Binder design against a tRNA adenosine deaminase-associated protein

A phenylalanine on a helix, with acidic and basic side chains nearby, marks this site on a tRNA adenosine deaminase-associated protein from Actinospicaceae. All structures and outcomes here came from computational prediction, and none was measured.

Target sequence, possibly one domain of the protein: MRQLERTAMAPQADYLEFDDSLVDFAVAAYQEDGHWDAVGLPPHVAESLDAFLSALHQQVSEGPTIGLVGLGDEYFVAARPVGARVLLFLSDVAAAVDDRIAGDVLDRVDPGADPRELADGPIGDQDMFADLGLDPLELAFVCERLQREPEFGLGEAVGGIASRLGFGEQFAHAARRDEQADQWLDG

Starting binder, 64 residues: SEEEEELKELQEERSYLKSILDELDEEGEEGEEEKKIVKEEYFATLDKIYDFMFVYPDIFAALQ

Backbone model:
Amino acid sequence: MRQLERTAMAPQADYLEFDDSLVDFAVAAYQEDGHWDAVGLPPHVAESLDAFLSALHQQVSEGPTIGLVGLGDEYFVAARPVGARVLLFLSDVAAAVDDRIAGDVLDRVDPGADPRELADGPIGDQDMFADLGLDPLELAFVCERLQREPEFGLGEAVGGIASRLGFGEQFAHAARRDEQADQWLDG
Amino acid sequence: SEEEEELKELQEERSYLKSILDELDEEGEEGEEEKKIVKEEYFATLDKIYDFMFVYPDIFAALQ
């Protein structure tokens, strides 16, 4: 059990100003009656974890709901609401040094940690997709390969994850929208 | 197609190797050397699957 020191949150003064042009994709995928669909989210949802989760909660479905945000062609954040809990994953903890959404994830999954003192690589709920057929070893593998082979590409890596989960085509369609998504945040 | 069948075979191999890893995890430390070997094979199979997706991006779309 984590110590109750939530008032000693990580310093937040050093985050870079949010630049929505660095958002490579922001997608919500959901499954109803065994069928996946996906929609593009407005890029500003990547400004903070709270903005991301607020947008994702507007996509309430009977089956799994998964959010995927990619930034700077370097890292992604995944979120999955499960009941009253949200499973969270950050593909590269180094991003938490400069980017608020990544720092927010780190604060949630390892409160009080200093990202400069952690080893590079993923952090969070690495088993978040295990019941859907993507085990934690495969998720870690994708993140390690993304770092090892820059030509692999962030969109391709996350598209591979989406394909393995069963919504690869839907993800590719939703991620390529370069216009603002329709107003689906109204529930 | 030949590419679709190859991907299917790689996915079956991935699933088989994962089931072996799960069995070895249940055996504790006695299986650690064997688990390391199987894990390396699992990662090699994952490399091939994700290489396949990189080379043939439309095949994943067609199979889903």
């Amino acid at each position: 059990m984590r110590q109750l020191e939530r008032t000693a949150m990580a310093p937040q003064a050093d985050y870079l100003e949010f630049d929505d042009s660095l958002v490579d994709f922001a997608v919500a995928a959901y499954q109803e009656d065994g069928h996946w669909d996906a929609v593009g989210l407005p890029p500003h949802v990547a400004e903070s974890l709270d903005a991301f989760l607020s947008a994702l909660h507007q996509q309430v479905s009977e089956g799994p709901t998964i959010g995927l945000v990619g930034l700077g062609d370097e890292y992604f954040v995944a979120a999955r609401p499960v009941g009253a809990r949200v499973l969270l994953f950050l593909s590269d903890v180094a991003a938490a040094v400069d980017d608020r959404i990544a720092g927010d994830v780190l604060d949630r999954v390892d409160p009080g940690a200093d990202p400069r003192e952690l080893a590079d690589g993923p952090i969070g709920d690495q088993d978040m997709f295990a019941d859907l057929g993507l085990d934690p070893l495969e998720l870690a593998f994708v993140c390690e390969r993304l770092q090892r082979e820059p030509e692999f590409g962030l969109g391709e890596a996350v598209g591979g994850i989406a394909s393995r989960l069963g919504f690869g085509e839907q993800f590719a369609h939703a991620a390529r929208r370069d216009e603002q998504a329709d107003q689906w945040l109204d529930g | 197609s030949e590419e679709e069948e190859e991907l299917k075979e790689l996915q079956e191999e991935r699933s088989y190797l994962k089931s072996i890893l799960d069995e070895l995890d249940e055996e504790g430390e006695e299986g650690e050397e064997e688990k390391k070997i199987v894990k390396e094979e699992y990662f090699a199979t994952l490399d091939k699957i994700y290489d396949f997706m990189f080379v043939y991006p439309d095949i994943f779309a067609a199979l889903q």

In the starting model, the binder's second helix lay across that residue, target Phe141, and its neighbours Leu137 and Glu138. Each round altered the template, meaning the best design so far.

Round 1. In silico, the Tyr50Phe variant's affinity declined sharply relative to the template. Binder Tyr50 had hydrogen-bonded to target Glu138 while its ring lay against Phe141, Val142, Phe152 and Gly160. Phenylalanine lacks only the hydroxyl, yet no reliable complex emerged, suggesting that this bond helped position the helix.

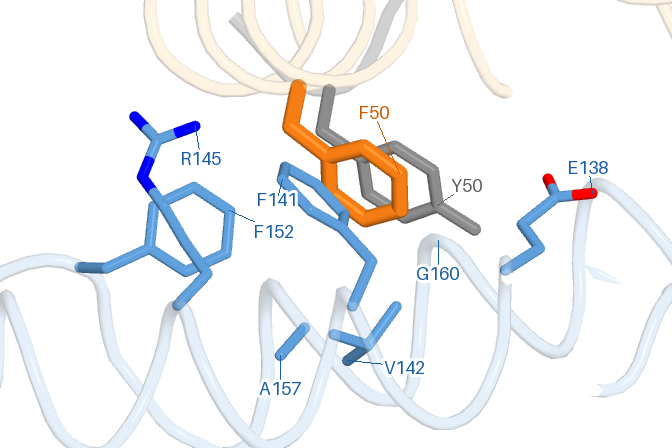
Tyr50Phe near target Glu138, Phe141 and Val142, with the old side chain gray, the new one orange and target residues blue. Each close-up shows one of several predicted models, with close polar atoms joined by dashes; the text goes by what most predictions agree on, which may be fewer bonds.

Round 2. Predicted affinity for the Tyr42Asp, Phe54Leu variant fell steeply, and its placement became uncertain. On the second helix, binder Tyr42 had hydrogen-bonded to target Asp135 and covered Leu137, whereas Phe54 had no consistent partner. A short acid facing Asp135 was the likelier cause, though the changes were not separated.

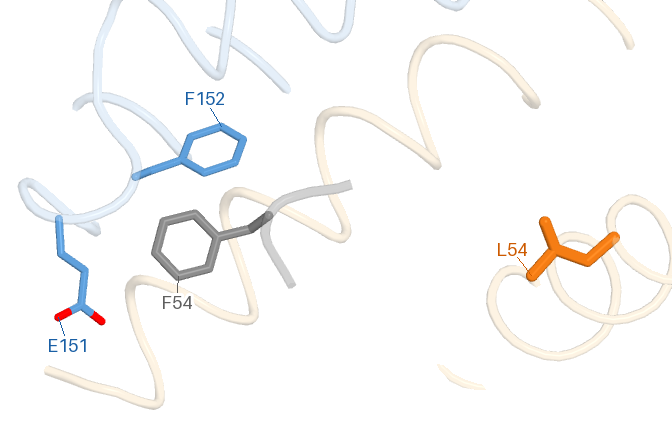
Phe54Leu, overlaid on the earlier pose, near target Glu151 and Phe152.

Round 3. Introduced into the template, Leu21Phe and Asp51His produced a large loss in predicted binding, with no dependable pose. Binder Leu21, on the first helix, had only grazed target Leu137, while Asp51, on the second, had formed a salt bridge with Arg145. Either the added bulk or the lost charge could have been responsible.

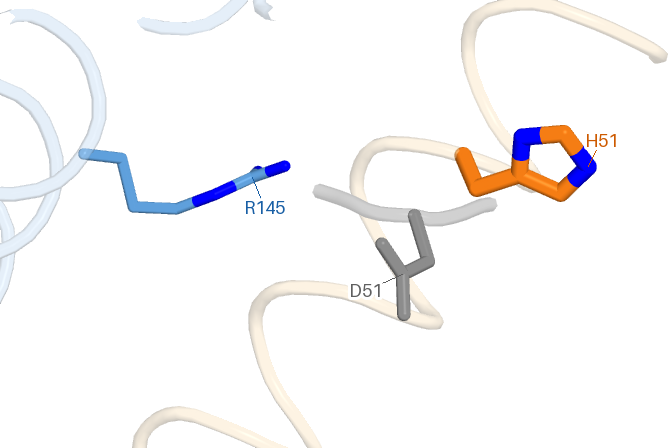
Asp51His beside target Arg145.

Round 4. The Arg14Asp, Tyr50Gly variant's computed affinity dropped far below the template's. Binder Arg14, on the first helix, had sat against the like-charged target Arg164, so an acid there looked plausible. Glycine, however, removed Tyr50's ring and hydroxyl and tends to loosen helices. The model found no convincing arrangement, leaving Asp14's own effect unknown.

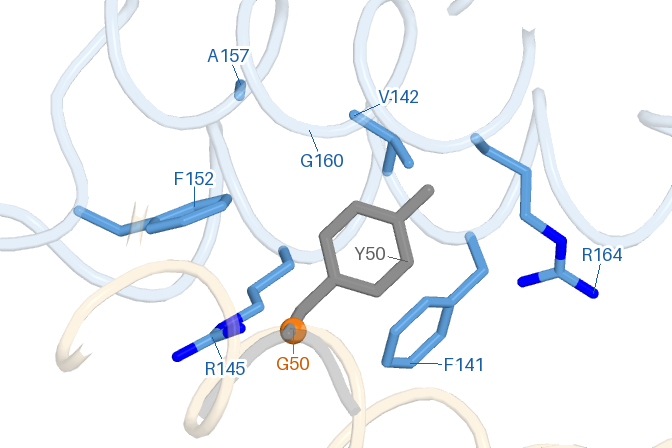
Tyr50Gly among target Phe141, Val142, Phe152 and Gly160.

Round 5. Predicted affinity for the Lys39Met, Phe60Thr variant stayed about the same. On the second helix, binder Met39 settled against target Leu137, which lysine had only brushed. On the third, Thr60 gave up most of phenylalanine's contact with Ser163. The effects may have cancelled or both been small, and neither change was kept.

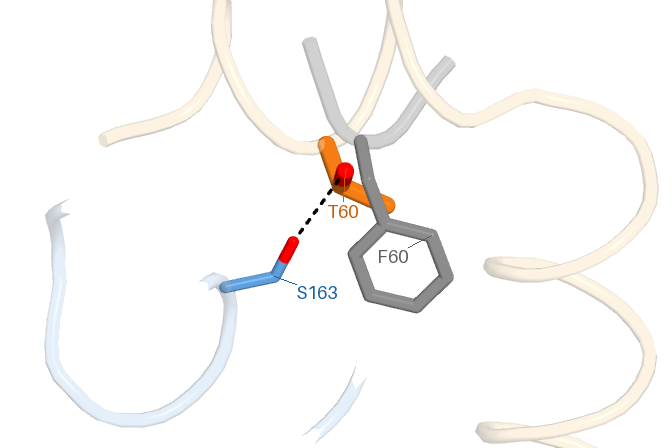
Phe60Thr beside target Ser163.

Round 6. Together, Phe43Tyr and Phe60Tyr produced a gain in modelled binding, and both entered the template. Binder Tyr43, on the second helix, retained its packing against target Leu137 and Phe141 and added a hydrogen bond to the Leu137 backbone. Tyr60 rested on Ser163 as before, while Tyr50 lost touch with Phe152. The new bond offered a plausible explanation, although neither change was tested alone.

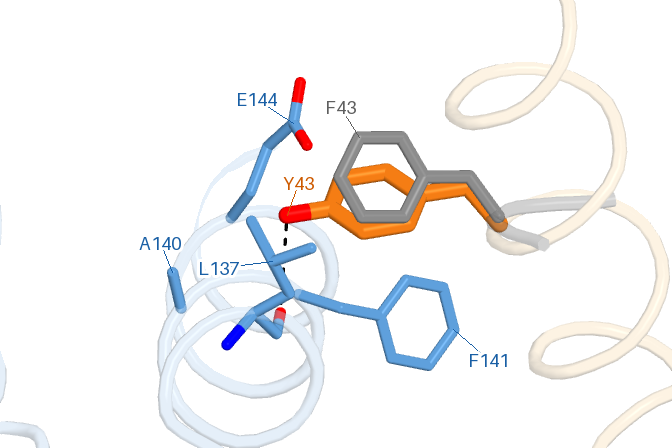
Phe43Tyr beside target Leu137, Ala140, Phe141 and Glu144.

Round 7. In silico, affinity declined heavily with Asp51Trp and Met53Thr, and the binder could not be placed reliably. Tryptophan removed the charge that had paired with target Arg145. Binder Met53, on the second helix, had lain over Gly160 and Arg164, a surface that short, branched threonine would probably struggle to reach.

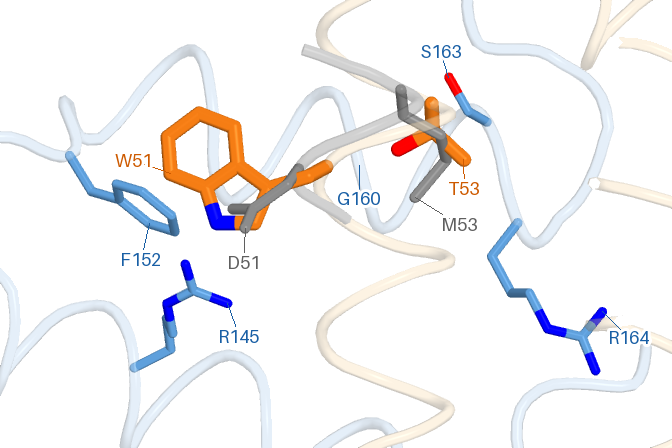
Asp51Trp and Met53Thr near target Arg145, Gly160 and Arg164.

Round 8. Predicted affinity for the Leu46Glu, Asp47Arg variant went far down, with no credible complex. Midway along the second helix, binder Leu46 had packed against target Glu138 and Phe141, and Asp47 had formed salt bridges with Arg145 and Arg148. Both replacements would bring like charges together, so repulsion was a reasonable inference.

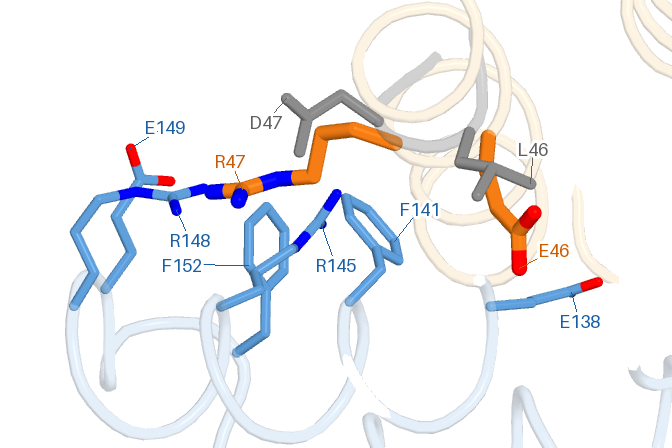
Leu46Glu and Asp47Arg, overlaid on the earlier pose, near target Glu138, Phe141, Arg145 and Arg148.

Round 9. Placed in the template, Tyr50Phe and Asp51Asn produced a loss in predicted binding. Binder Phe50 still packed against target Phe141 and Val142 but lost Glu138, and Asn51 reduced the Arg145 salt bridge to a hydrogen bond. Tyr43 also lost its backbone bond, and new salt bridges from Arg14 to Glu138 and Lys18 to Asp135 apparently did not compensate. A pose could therefore survive without the Tyr50 hydroxyl, though the contacts did not explain why it had not in round 1.

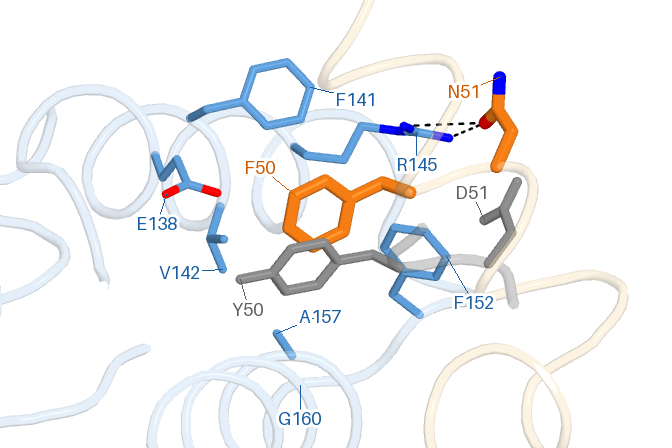
Tyr50Phe and Asp51Asn near target Glu138, Phe141, Val142 and Arg145.

Round 10. The Ile59Glu, Gln64Arg variant's computed affinity was on par with the template's. Binder position 59, on the third helix, had no regular partner before or after. Terminal Arg64, unlike glutamine, hydrogen-bonded to the backbone of target Ser163 and Arg164 and touched Gly166. Bonds from a flexible chain end may be worth little, and neither change was kept.

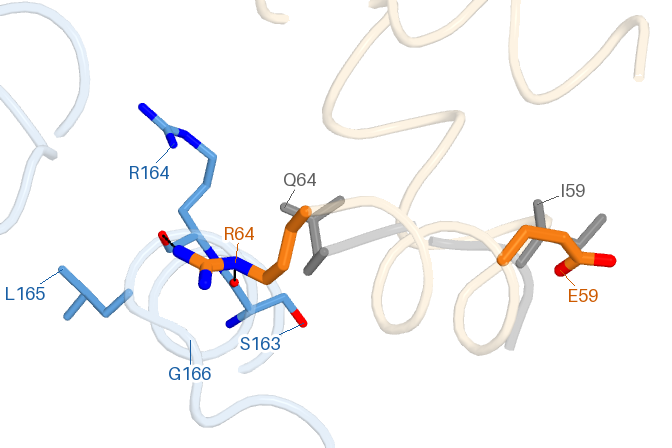
Ile59Glu and Gln64Arg, with target Ser163, Arg164 and Gly166.

Round 11. Predicted affinity for the Lys35Phe variant went up, and it became the template. Binder Lys35, early in the second helix, had made no lasting target contact, whereas phenylalanine just reached Leu137. It may have extended the nonpolar cover over that leucine, but so light a contact explained the gain only in part.

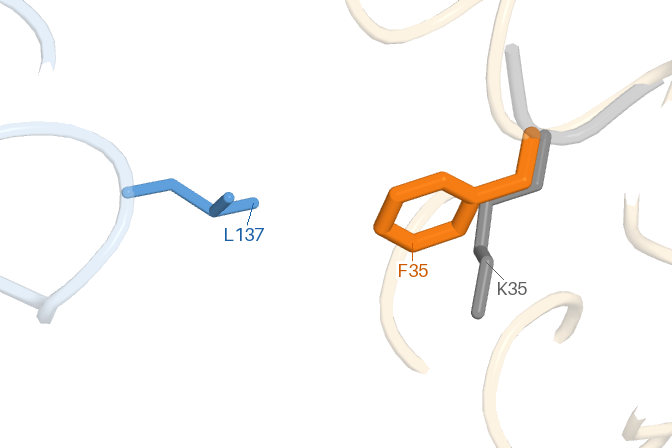
Lys35Phe beside target Leu137.

Round 12. Introduced together, Tyr42Ser and Tyr50Phe produced a severe loss in modelled binding and left the pose unresolved. Phenylalanine could not hydrogen-bond to target Glu138, and serine was probably too short to reach Asp135 or cover Leu137. The result was consistent with both binder tyrosines serving as anchors.

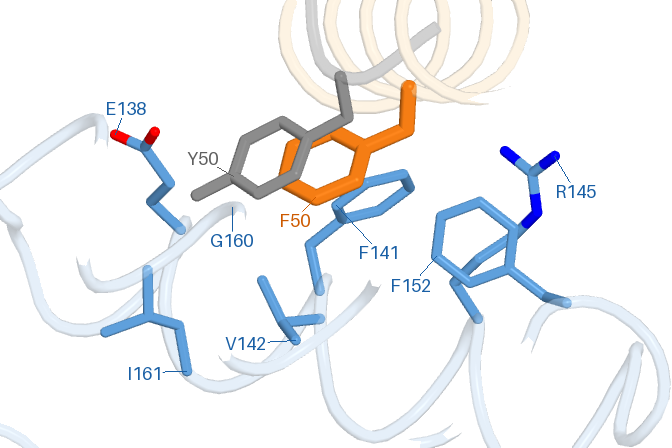
Tyr50Phe among target Glu138, Phe141, Val142 and Gly160.

Round 13. In silico, the Tyr42Ser, Leu46Phe variant's affinity declined greatly, again without a trustworthy pose. Besides giving up binder Tyr42's hold on target Asp135 and Leu137, it put a ring where leucine had fitted against Glu138 and Phe141. Crowding may have added to the loss.

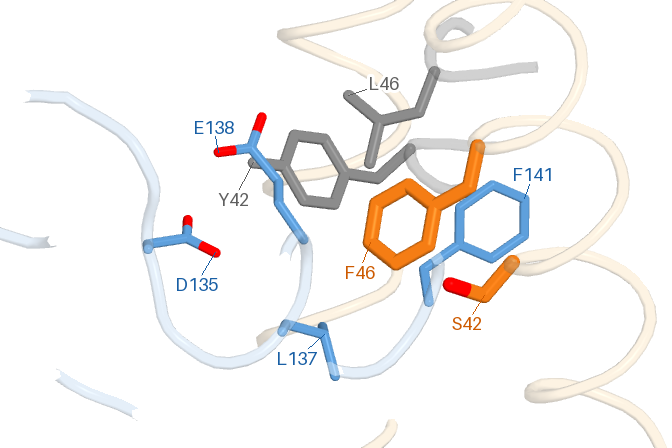
Tyr42Ser and Leu46Phe near target Asp135, Leu137, Glu138 and Phe141.

Round 14. Predicted affinity for the Tyr43Phe, Met53Tyr variant went down sharply, although the complex still formed in the model. Binder Phe43 kept its packing but lost the bond to the target Leu137 backbone. Tyr53 touched Gly160 and Ser163 but, unlike methionine, missed Arg164, as Tyr50 now did too. The missing hydroxyl and the rigid ring may both have contributed.

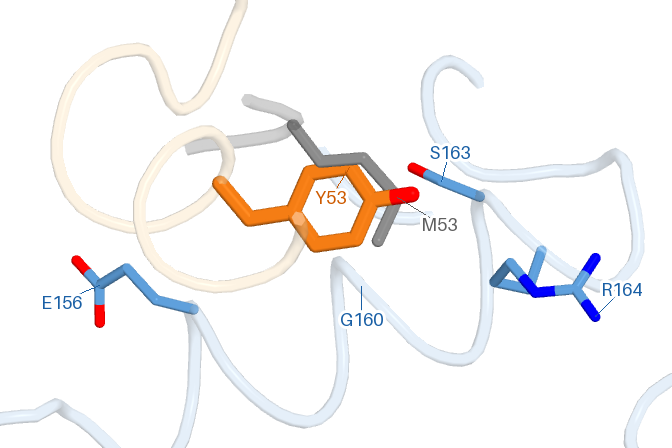
Met53Tyr near target Glu156, Gly160, Ser163 and Arg164.

Round 15. Added to the template, Lys18Leu and Asp47Glu produced a gain in predicted binding, and both were kept. Binder Leu18, on the first helix, lay against target Asp135 as lysine had. Glu47 preserved the Phe141 contact and Arg145 salt bridge and now packed along Arg145, but lost the Arg148 bridge and the backbone bond to Arg145. These mixed contacts did not clearly explain the gain, though both new residues are good helix formers.

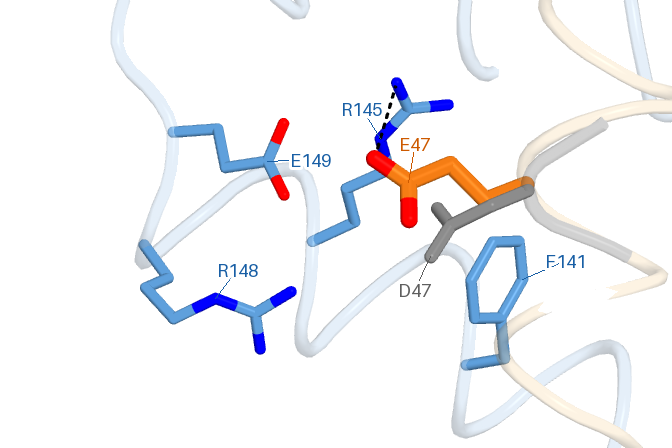
Asp47Glu near target Phe141, Arg145, Arg148 and Glu149.

Round 16. The Glu6Leu variant's computed affinity was level with the template's, and the change was not kept. Binder position 6, early in the first helix, lay away from the target with either side chain.

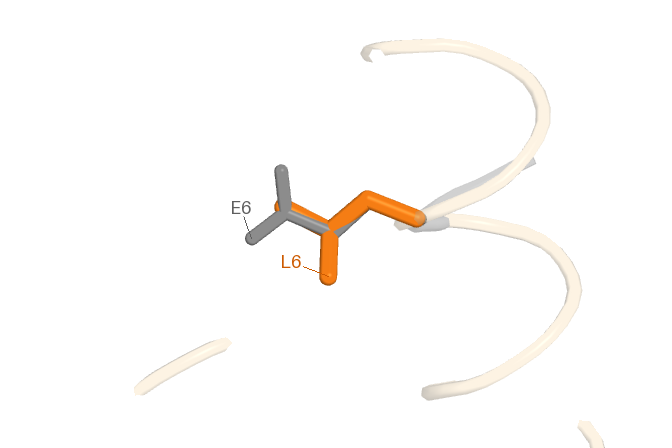
Glu6Leu, with no target residue close enough to be drawn.

The best design came from round 15 and carried Lys18Leu, Lys35Phe, Phe43Tyr, Asp47Glu and Phe60Tyr. Its interface was modelled with confidence, and its predicted binding far exceeded the starting design's.

Final sequence: SEEEEELKELQEERSYLLSILDELDEEGEEGEEEFKIVKEEYYATLEKIYDFMFVYPDIYAALQ

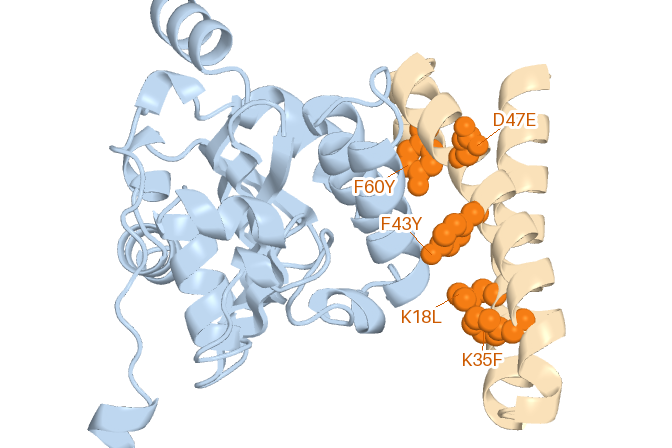
The final complex, with the target pale blue, the binder pale orange and the changed side chains as orange spheres.

The predictions favored a second helix that covered target Leu137 and Phe141 while meeting the polar groups around them. Binder tyrosines did both jobs, with Tyr42 bonding to Asp135, Tyr43 to the Leu137 backbone and Tyr50 to Glu138. Leu46 supplied compact packing, Phe35 extended the cover on Leu137, acids at 47 and 51 paired with Arg145, and flexible Met53 lay over Gly160 and Arg164.

The predictions disfavored removing those hydroxyls, shortening Tyr42, putting charge or bulk at 46, losing either acid, or replacing Met53 with threonine or tyrosine. Most of this evidence came from paired changes, and only Tyr50Phe and Lys35Phe shifted predicted affinity in isolation. Changes near the binder's ends made no clear difference.